The binder covers a mostly helical surface of a helix-turn-helix domain protein from Eubacteriales, where nonpolar side chains lie alongside lysines, glutamates and the N-terminal segment. All structures and binding effects here are model predictions, and experiments might show something different.

Target sequence: MNELFMGLAWNKKLEILRTIKGWSQIEAAEQCQTNQKAYWNWEKGKVCPRRDSQKVIAAAFGVDIKEIFGNEYKSA

Starting antibody Fv: VH: QVQLQESGPGLVKPSQTLSLTCSFSGFSLSTFGNLVGWIRQPSGKGLEWLAHIDWDGGEVYNPSLKSRLTISKDTSKNQVSLKITSVTAADTAVYFCAHTYIVGIGYGYWGQGTLVTVSS VL: DIQMTQSTSSLSASVGDRVTITCRASQSVDDALNWYQQKPGKAVKLLIYYASNLFSGVPSRFSGSGSGTDYTLTISSLQQEDFATYFCQQAYYSPSTFGQGTKLEIK

Predicted structure:
């Protein structure tokens, strides 16, 4: 696992994963079963997704939840 | 220790399908974070990104060529394939495969490239 | 598609010079900007990823800076092995796009 990715903030990880999938923020919102504004707030780090949303996000990107939210999941 | 090698037909006639294979070592394309992409370069010209395939099997294509491109992987053989249908002289280029690990967003390791010429 | 413009297609310099190469995106690419070196007969090399991060094994004389639409690759003291063509690439929008390249030649 690349050490640099694992050290990034969860919202930066979302941005990187979205660009890998080739998704716009609107498309990422659709894949994460949310609206564009909510997804934008997540990606900008303004709002941390709730546990249920974190599961959907991880599934949409094809990763384990801890790959994105492991270091910050418990603090929510 | 990441290495990639392209193989292709060298010469392809117009209207045929161009098939390329990238054989790689030093990573698995089933392991989280690994991607392989295809980039081409016509002689003396810039680089054009074509497609990539990720660890989850997600495929992303350059929309300017999307209807003609197919990328696929065989993770057990450490291979990625690219097909381009209905080729023309505009598809003459050196074709590269390259590897990135998720955080890089950039391609850290490239093959040497393989020249494909489309000619009657 | 995002147009990546390298305003200089060819640049002459001497060993020891400080060299800057610029890249402008047609709209903001939010630091998802990479720099590559290409030499004839050799594999393309990644130098800088995500605007300013030095890739593993790349000499510290290479650095990247910039944000938004305007990005710069700097070589602080040019070496003989640095004569090559340099490309920028944005990876924020699909499709990913490259600048046309800047060829760095010996004066």
């Amino acid at each position: 696992m690349n050490e640099l990715f694992m050290g990034l903030a969860w919202n930066k990880k979302l941005e990187i994963l979205r660009t890998i999938k080739g998704w716009s923020q609107i498309e990422a919102a659709e894949q994460c079963q949310t609206n564009q504004k909510a997804y934008w707030n997540w990606e900008k780090g303004k709002v941390c997704p709730r546990r249920d949303s974190q599961k959907v996000i991880a599934a949409a990107f094809g990763v384990d939840i801890k790959e994105i939210f492991g270091n910050e999941y418990k603090s929510a | 220790q990441v290495q990639l090698q392209e193989s292709g037909p060298g010469l392809v006639k117009p209207s045929q399908t161009l098939s390329l294979t990238c054989s790689f070592s030093g990573f698995s394309l089933s392991t989280f974070g690994n991607l392989v992409g295809w980039i081409r370069q016509p002689s003396g010209k810039g680089l054009e990104w074509l497609a990539h395939i990720d660890w989850d099997g997600g495929e992303v294509y350059n929309p300017s060529l999307k209807s003609r491109l197919t990328i696929s992987k065989d993770t057990s053989k450490n291979q990625v394939s690219l097909k381009i249908t209905s080729v023309t002289a505009a598809d003459t280029a050196v074709y590269f495969c390259a590897h990135t690990y998720i955080v890089g967003i950039g391609y850290g390791y490239w093959g040497q490239g393989t020249l494909v010429t489309v000619s009657s | 598609d995002i147009q990546m413009t390298q305003s200089t297609s060819s640049l002459s310099a001497s060993v020891g010079d400080r060299v800057t190469i610029t890249c402008r995106a047609s709209q903001s690419v939010d630091d998802a900007l990479n720099w590559y070196q290409q030499k004839p007969g050799k594999a393309v090399k990644l130098l800088i990823y995500y605007a300013s991060n030095l890739f593993s094994g790349v000499p510290s004389r290479f650095s990247g800076s910039g944000s938004g639409t305007d990005y710069t690759l700097t070589i602080s003291s040019l070496q003989q092995e640095d004569f090559a063509t340099y490309f920028c690439q944005q990876a924020y929008y699909s499709p990913s796009t490259f600048g046309q390249g800047t060829k760095l030649e010996i004066k």

Binder residues are marked HC (heavy chain) or LC (light chain), and unmarked residues are the target's. Numbering runs sequentially along each chain.

At the start, HC Phe32, HC Trp55 and HC Ile102 cover a hydrophobic patch formed by Phe5, Leu17, Ile20 and Val63, while HC Asp54 and HC Asp56 form salt bridges with Lys21.

## Step 1: HC 100, HC 101 and LC 92

Our model estimates that HC Thr100→Phe, HC Tyr101→Asp and LC Tyr92→Lys together boost binding greatly. HC Phe100 rests against Ile20, where threonine makes no steady contact, while HC Asp101 gives up the tyrosine's contacts with Met1 and Asn2. LC Lys92 replaces packing against Glu15 with a salt bridge and adds a backbone hydrogen bond with Thr19. Nonpolar burial and charge pairing may both help, but no single edit can take the credit. This design becomes the current lead.

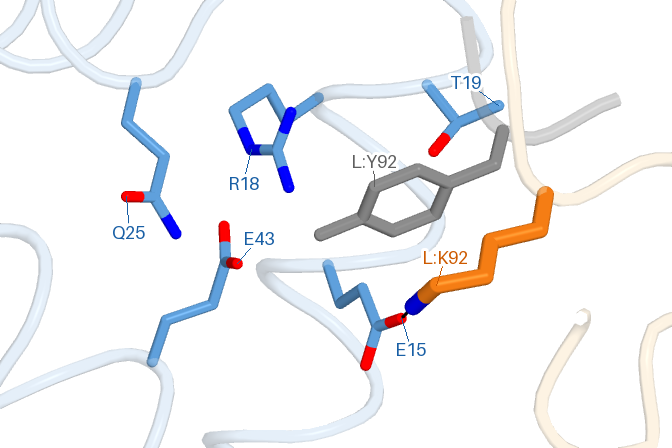
LC Tyr92→Lys is shown near Glu15, Arg18 and Thr19, with the old side chain gray, the new one orange and target residues blue. Here and below, any dashes link polar atoms that lie close in one sampled model; some don't hold up in repeat predictions, and the text doesn't count them.

## Step 2: LC 94

With LC Ser94→Leu, predicted binding comes out about equal to the current lead's. Serine only grazes Gly22, whereas leucine lies against Thr19. The added contact apparently offers little, and serine stays.

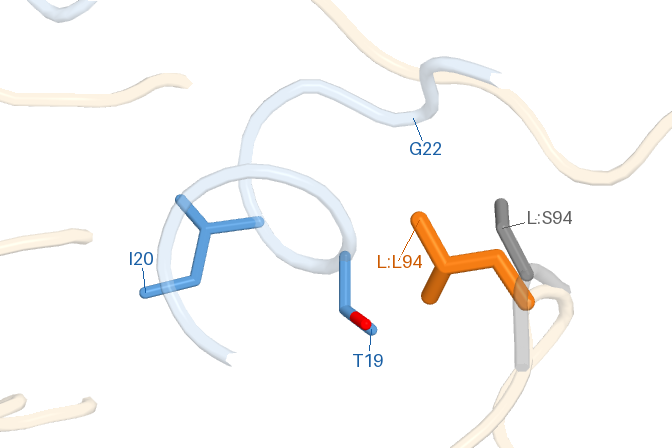
LC Ser94→Leu is shown with Thr19, Ile20 and Gly22.

## Step 3: HC 55

The model's read on HC Trp55→Tyr is a probable loss in affinity. Tryptophan spans Leu17, Ile20 and Val63 and hydrogen-bonds to the Gly62 backbone. Tyrosine bonds to the Phe61 backbone and touches Gly62 and Val63, but loses Leu17 and Ile20. Its smaller ring likely covers too little of the patch, so tryptophan remains.

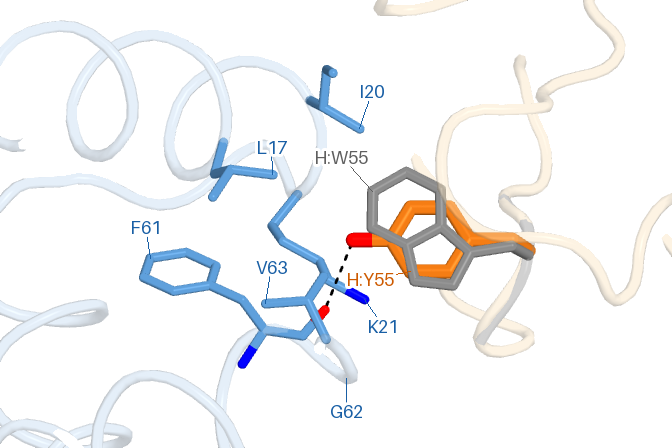
HC Trp55→Tyr is shown with Leu17, Ile20, Phe61, Gly62 and Val63.

## Step 4: LC 49

Our model estimates that LC Tyr49→Leu leaves binding essentially unchanged. This framework position loses its contact with Leu4, and LC Tyr50 loses its hydrogen bond to Lys12. Meanwhile LC Asn53 settles against Leu4, which may compensate. The edit is not kept.

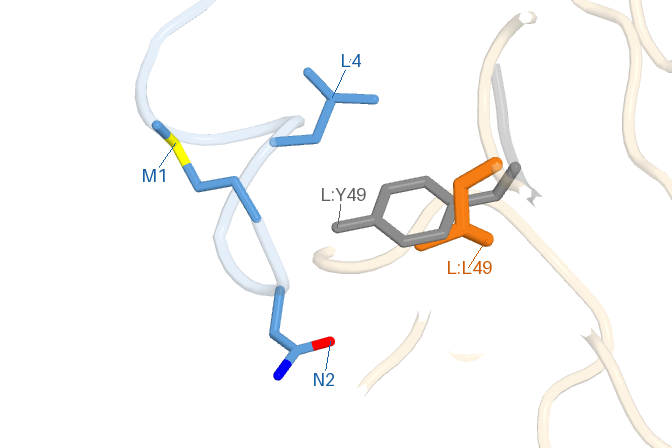
LC Tyr49→Leu is shown with Met1, Asn2 and Leu4.

## Step 5: HC 56

With HC Asp56→Ser, computed binding is about level with the current lead's. The salt bridge to Lys21 becomes a hydrogen bond. A neutral partner seems sufficient here, perhaps because HC Asp54 still supplies a negative charge. Aspartate stays.

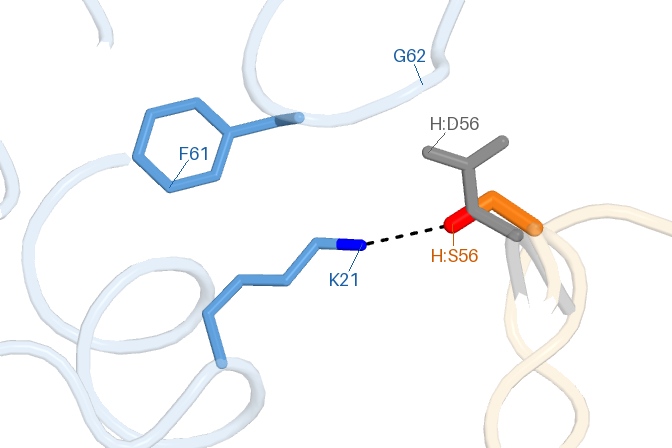
HC Asp56→Ser is shown with Lys21, Phe61 and Gly62.

## Step 6: LC 53

The prediction for LC Asn53→Phe is probably no real difference. Asparagine scarcely reaches Leu4, while the ring sits against it. Although the pairing is chemically suitable, it brings no evident benefit and is not carried forward.

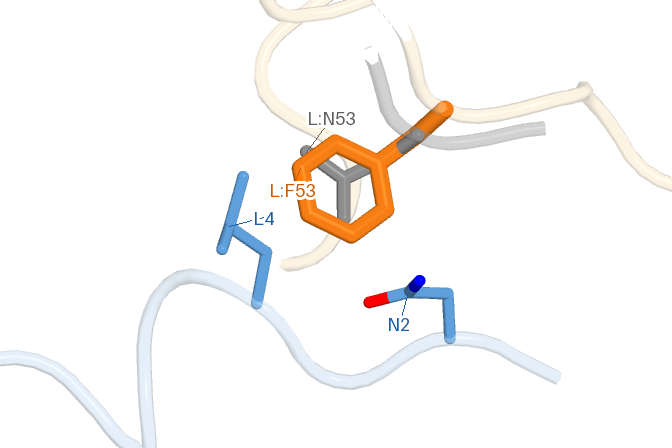
LC Asn53→Phe is shown with Asn2 and Leu4.

## Step 7: HC 103

Our model estimates that HC Val103→Ala strengthens binding. Both residues form backbone-to-backbone hydrogen bonds with Leu4 and Phe5. Valine's contact with Glu3 drops out in this comparison, and LC Lys92 comes near the like-charged Lys12, so the contacts do not explain the gain. Possibly valine's β-branch, which puts bulk beside the main chain, hinders the backbone pairing. The alanine design becomes the current lead.

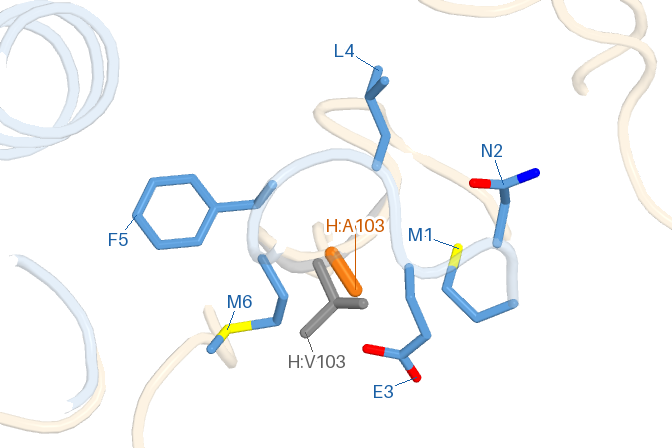
HC Val103→Ala is shown with Glu3, Leu4 and Phe5.

## Step 8: HC 56

With HC Asp56→Asn, predicted binding comes out weaker than the current lead's. Asparagine leaves Lys21 and rests against Gly62. LC Lys92 also moves away from Lys12, without rescuing the result. Since serine keeps a bond to Lys21 and is tolerated, a polar link to that lysine seems to matter more than charge itself. Aspartate is retained.

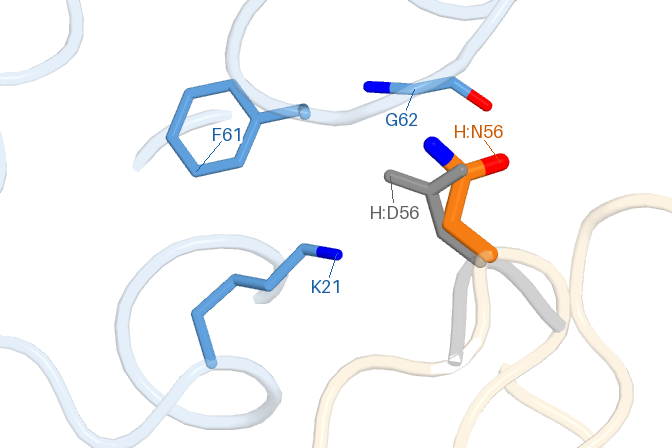
HC Asp56→Asn is shown with Lys21, Phe61 and Gly62.

## Step 9: HC 100

The model's read on HC Phe100→Trp is a likely drop in affinity. Either ring only brushes Ile20 in this comparison, but with tryptophan, HC Ile102 loses contact with Ile16. The larger ring may disturb the CDR-H3 loop while adding nothing at the interface. Phenylalanine stays.

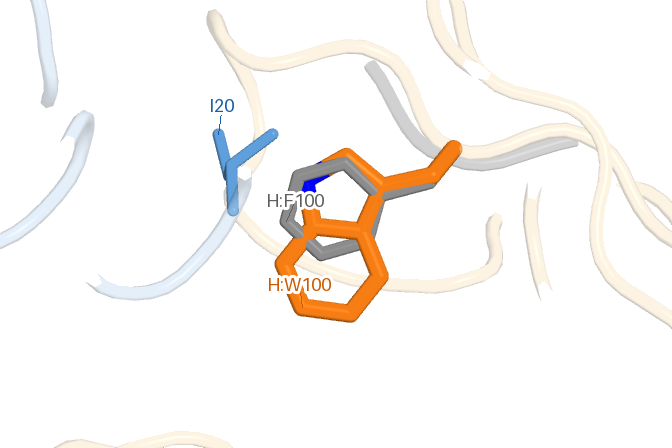
HC Phe100→Trp is shown with Ile20.

## Step 10: HC 104

Our model estimates that HC Gly104→Ile boosts binding. Glycine hardly meets Asn2, whereas isoleucine packs against it. Nearby, HC Phe100 closes on Ile20 and HC Ile105 takes over the Ile16 contact from HC Ile102, though LC Tyr50 loses its hydrogen bond to Lys12. The gain may reflect both the new contact and a better-seated loop. This design becomes the current lead.

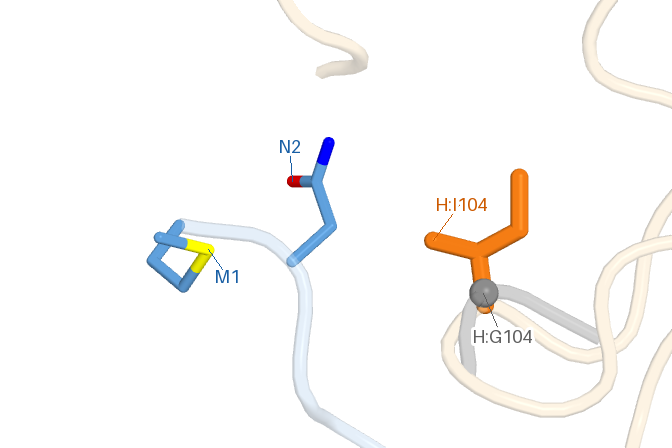
HC Gly104→Ile is shown with Met1 and Asn2.

## Step 11: HC 103

With HC Ala103→Ser, modelled binding comes out about the same. Alanine touches Glu3 in the current lead, and serine loses that contact while keeping the backbone bonds to Leu4 and Phe5. The main chain appears to do most of the work here. Alanine stays.

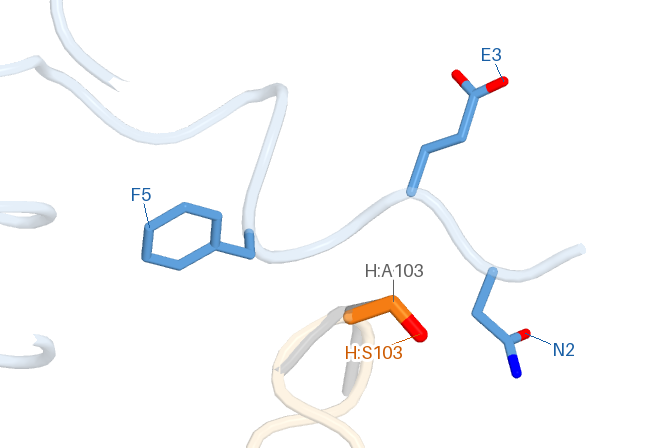
HC Ala103→Ser is shown with Asn2, Glu3 and Phe5.

## Step 12: HC 54

The prediction for HC Asp54→Phe is a probable loss in affinity. The salt bridge with Lys21 gives way to packing against Ile20 and Lys21. HC Leu35 and HC Ile102 both lose Ile20, and HC Val60 loses Gly22. The ring cannot balance the lysine's charge and seems to displace other contacts, so aspartate remains.

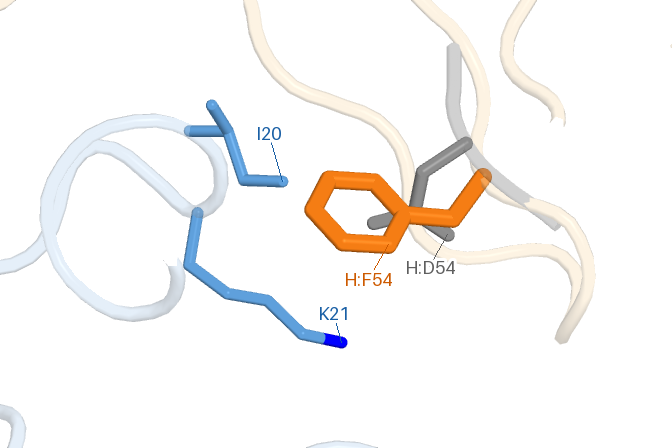
HC Asp54→Phe is shown with Ile20 and Lys21.

## Step 13: HC 103

Our model estimates that HC Ala103→Lys makes no real change to binding. Like serine, lysine drops the Glu3 contact and preserves the backbone bonds. Because such a long residue is tolerated, valine's disadvantage is more plausibly its branching than its size. The current lead keeps alanine.

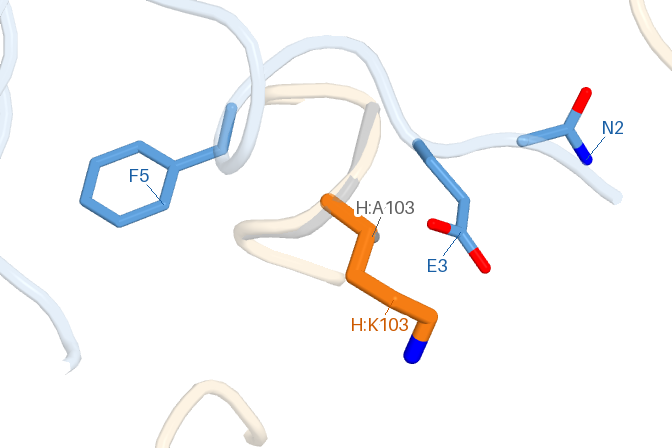
HC Ala103→Lys is shown with Asn2, Glu3 and Phe5.

## Step 14: LC 56

With LC Ser56→Thr, predicted binding roughly matches the current lead's. A glancing contact with Asn2 gives way to packing against Met1. Chain ends are often mobile, which may limit the value of touching one. The edit is set aside.

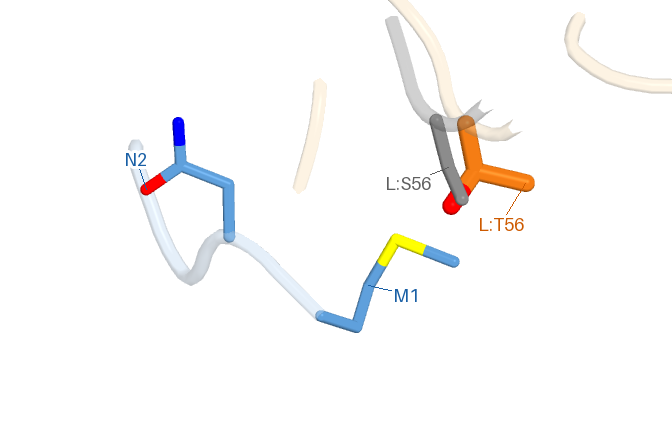
LC Ser56→Thr is shown with Met1 and Asn2.

## Step 15: LC 92

The model's read on LC Lys92→Asn is probably no real difference. Asparagine trades the Glu15 salt bridge for a hydrogen bond to Lys12 and keeps the backbone bond with Thr19. With opposite target charges nearby, either polar arrangement seems adequate. Lysine stays.

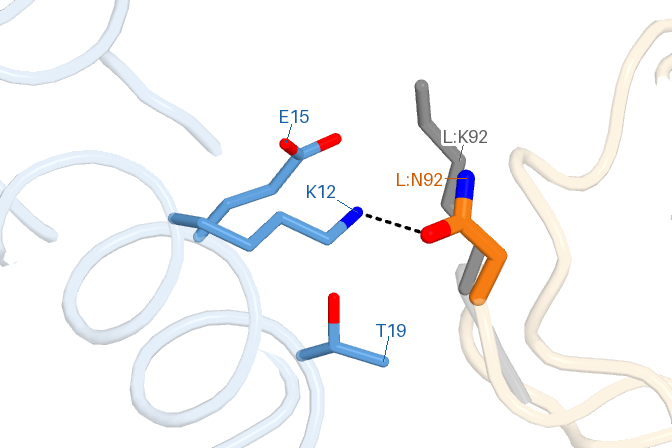
LC Lys92→Asn is shown with Lys12, Glu15 and Thr19.

## Step 16: LC 54

Our model estimates that LC Leu54→Ile leaves binding about where it is. Leucine only skims Asn2 and isoleucine has no steady target contact, so little seems to be at stake. Leucine is retained.

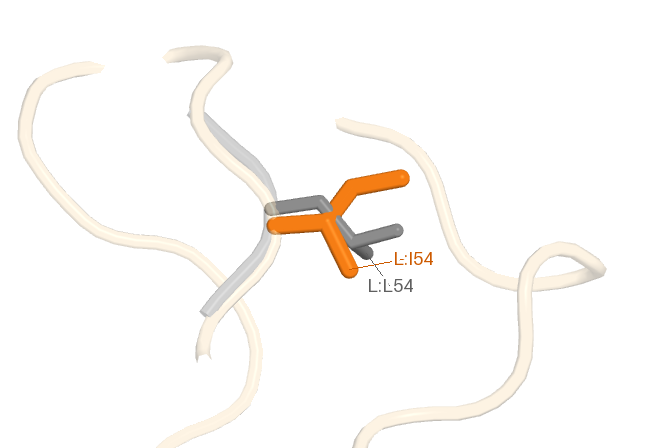
LC Leu54→Ile is shown with no target residue close enough to draw.

## What the target wants

The best design is the one from step 10, predicted to bind far better than the start. It carries HC Thr100→Phe, HC Tyr101→Asp, HC Val103→Ala, HC Gly104→Ile and LC Tyr92→Lys.

Final sequence: VH: QVQLQESGPGLVKPSQTLSLTCSFSGFSLSTFGNLVGWIRQPSGKGLEWLAHIDWDGGEVYNPSLKSRLTISKDTSKNQVSLKITSVTAADTAVYFCAHFDIAIIGYGYWGQGTLVTVSS VL: DIQMTQSTSSLSASVGDRVTITCRASQSVDDALNWYQQKPGKAVKLLIYYASNLFSGVPSRFSGSGSGTDYTLTISSLQQEDFATYFCQQAKYSPSTFGQGTKLEIK

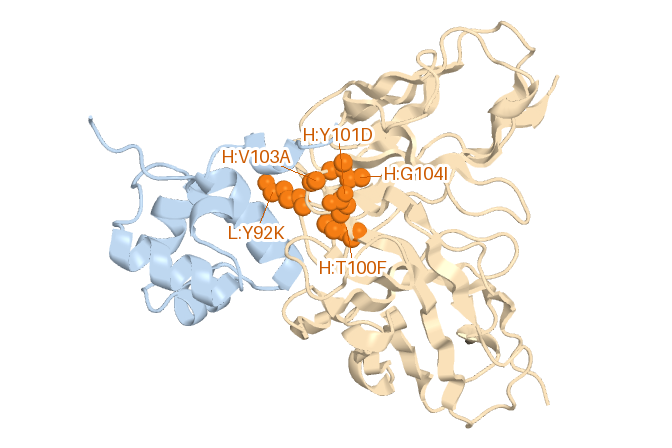
The final complex is shown with the target pale blue, the binder pale orange and the side chains that differ from the start as orange spheres.

The predictions favor broad nonpolar coverage from the heavy chain. HC Trp55 spans Leu17, Ile20 and Val63, HC Phe32 and HC Ile102 cover Phe5, and HC Leu35, HC His52 and HC Phe100 gather around Ile20. Ring size appears to matter, since tyrosine at HC 55 and tryptophan at HC 100 both fare worse.

Along the target's N-terminal segment, they favor backbone pairing with Leu4 and Phe5 through alanine, serine or lysine at HC 103 rather than valine, with isoleucine at HC 104 against Asn2. On the light chain, lysine and asparagine serve about equally at LC 92, and extra packing at LC 53, LC 56 or LC 94 offers no clear return.

At Lys21, the predictions favor polar partners: aspartate at HC 54, and aspartate or serine at HC 56. The edits to avoid there are those that exchange a bond to this lysine for packing alone.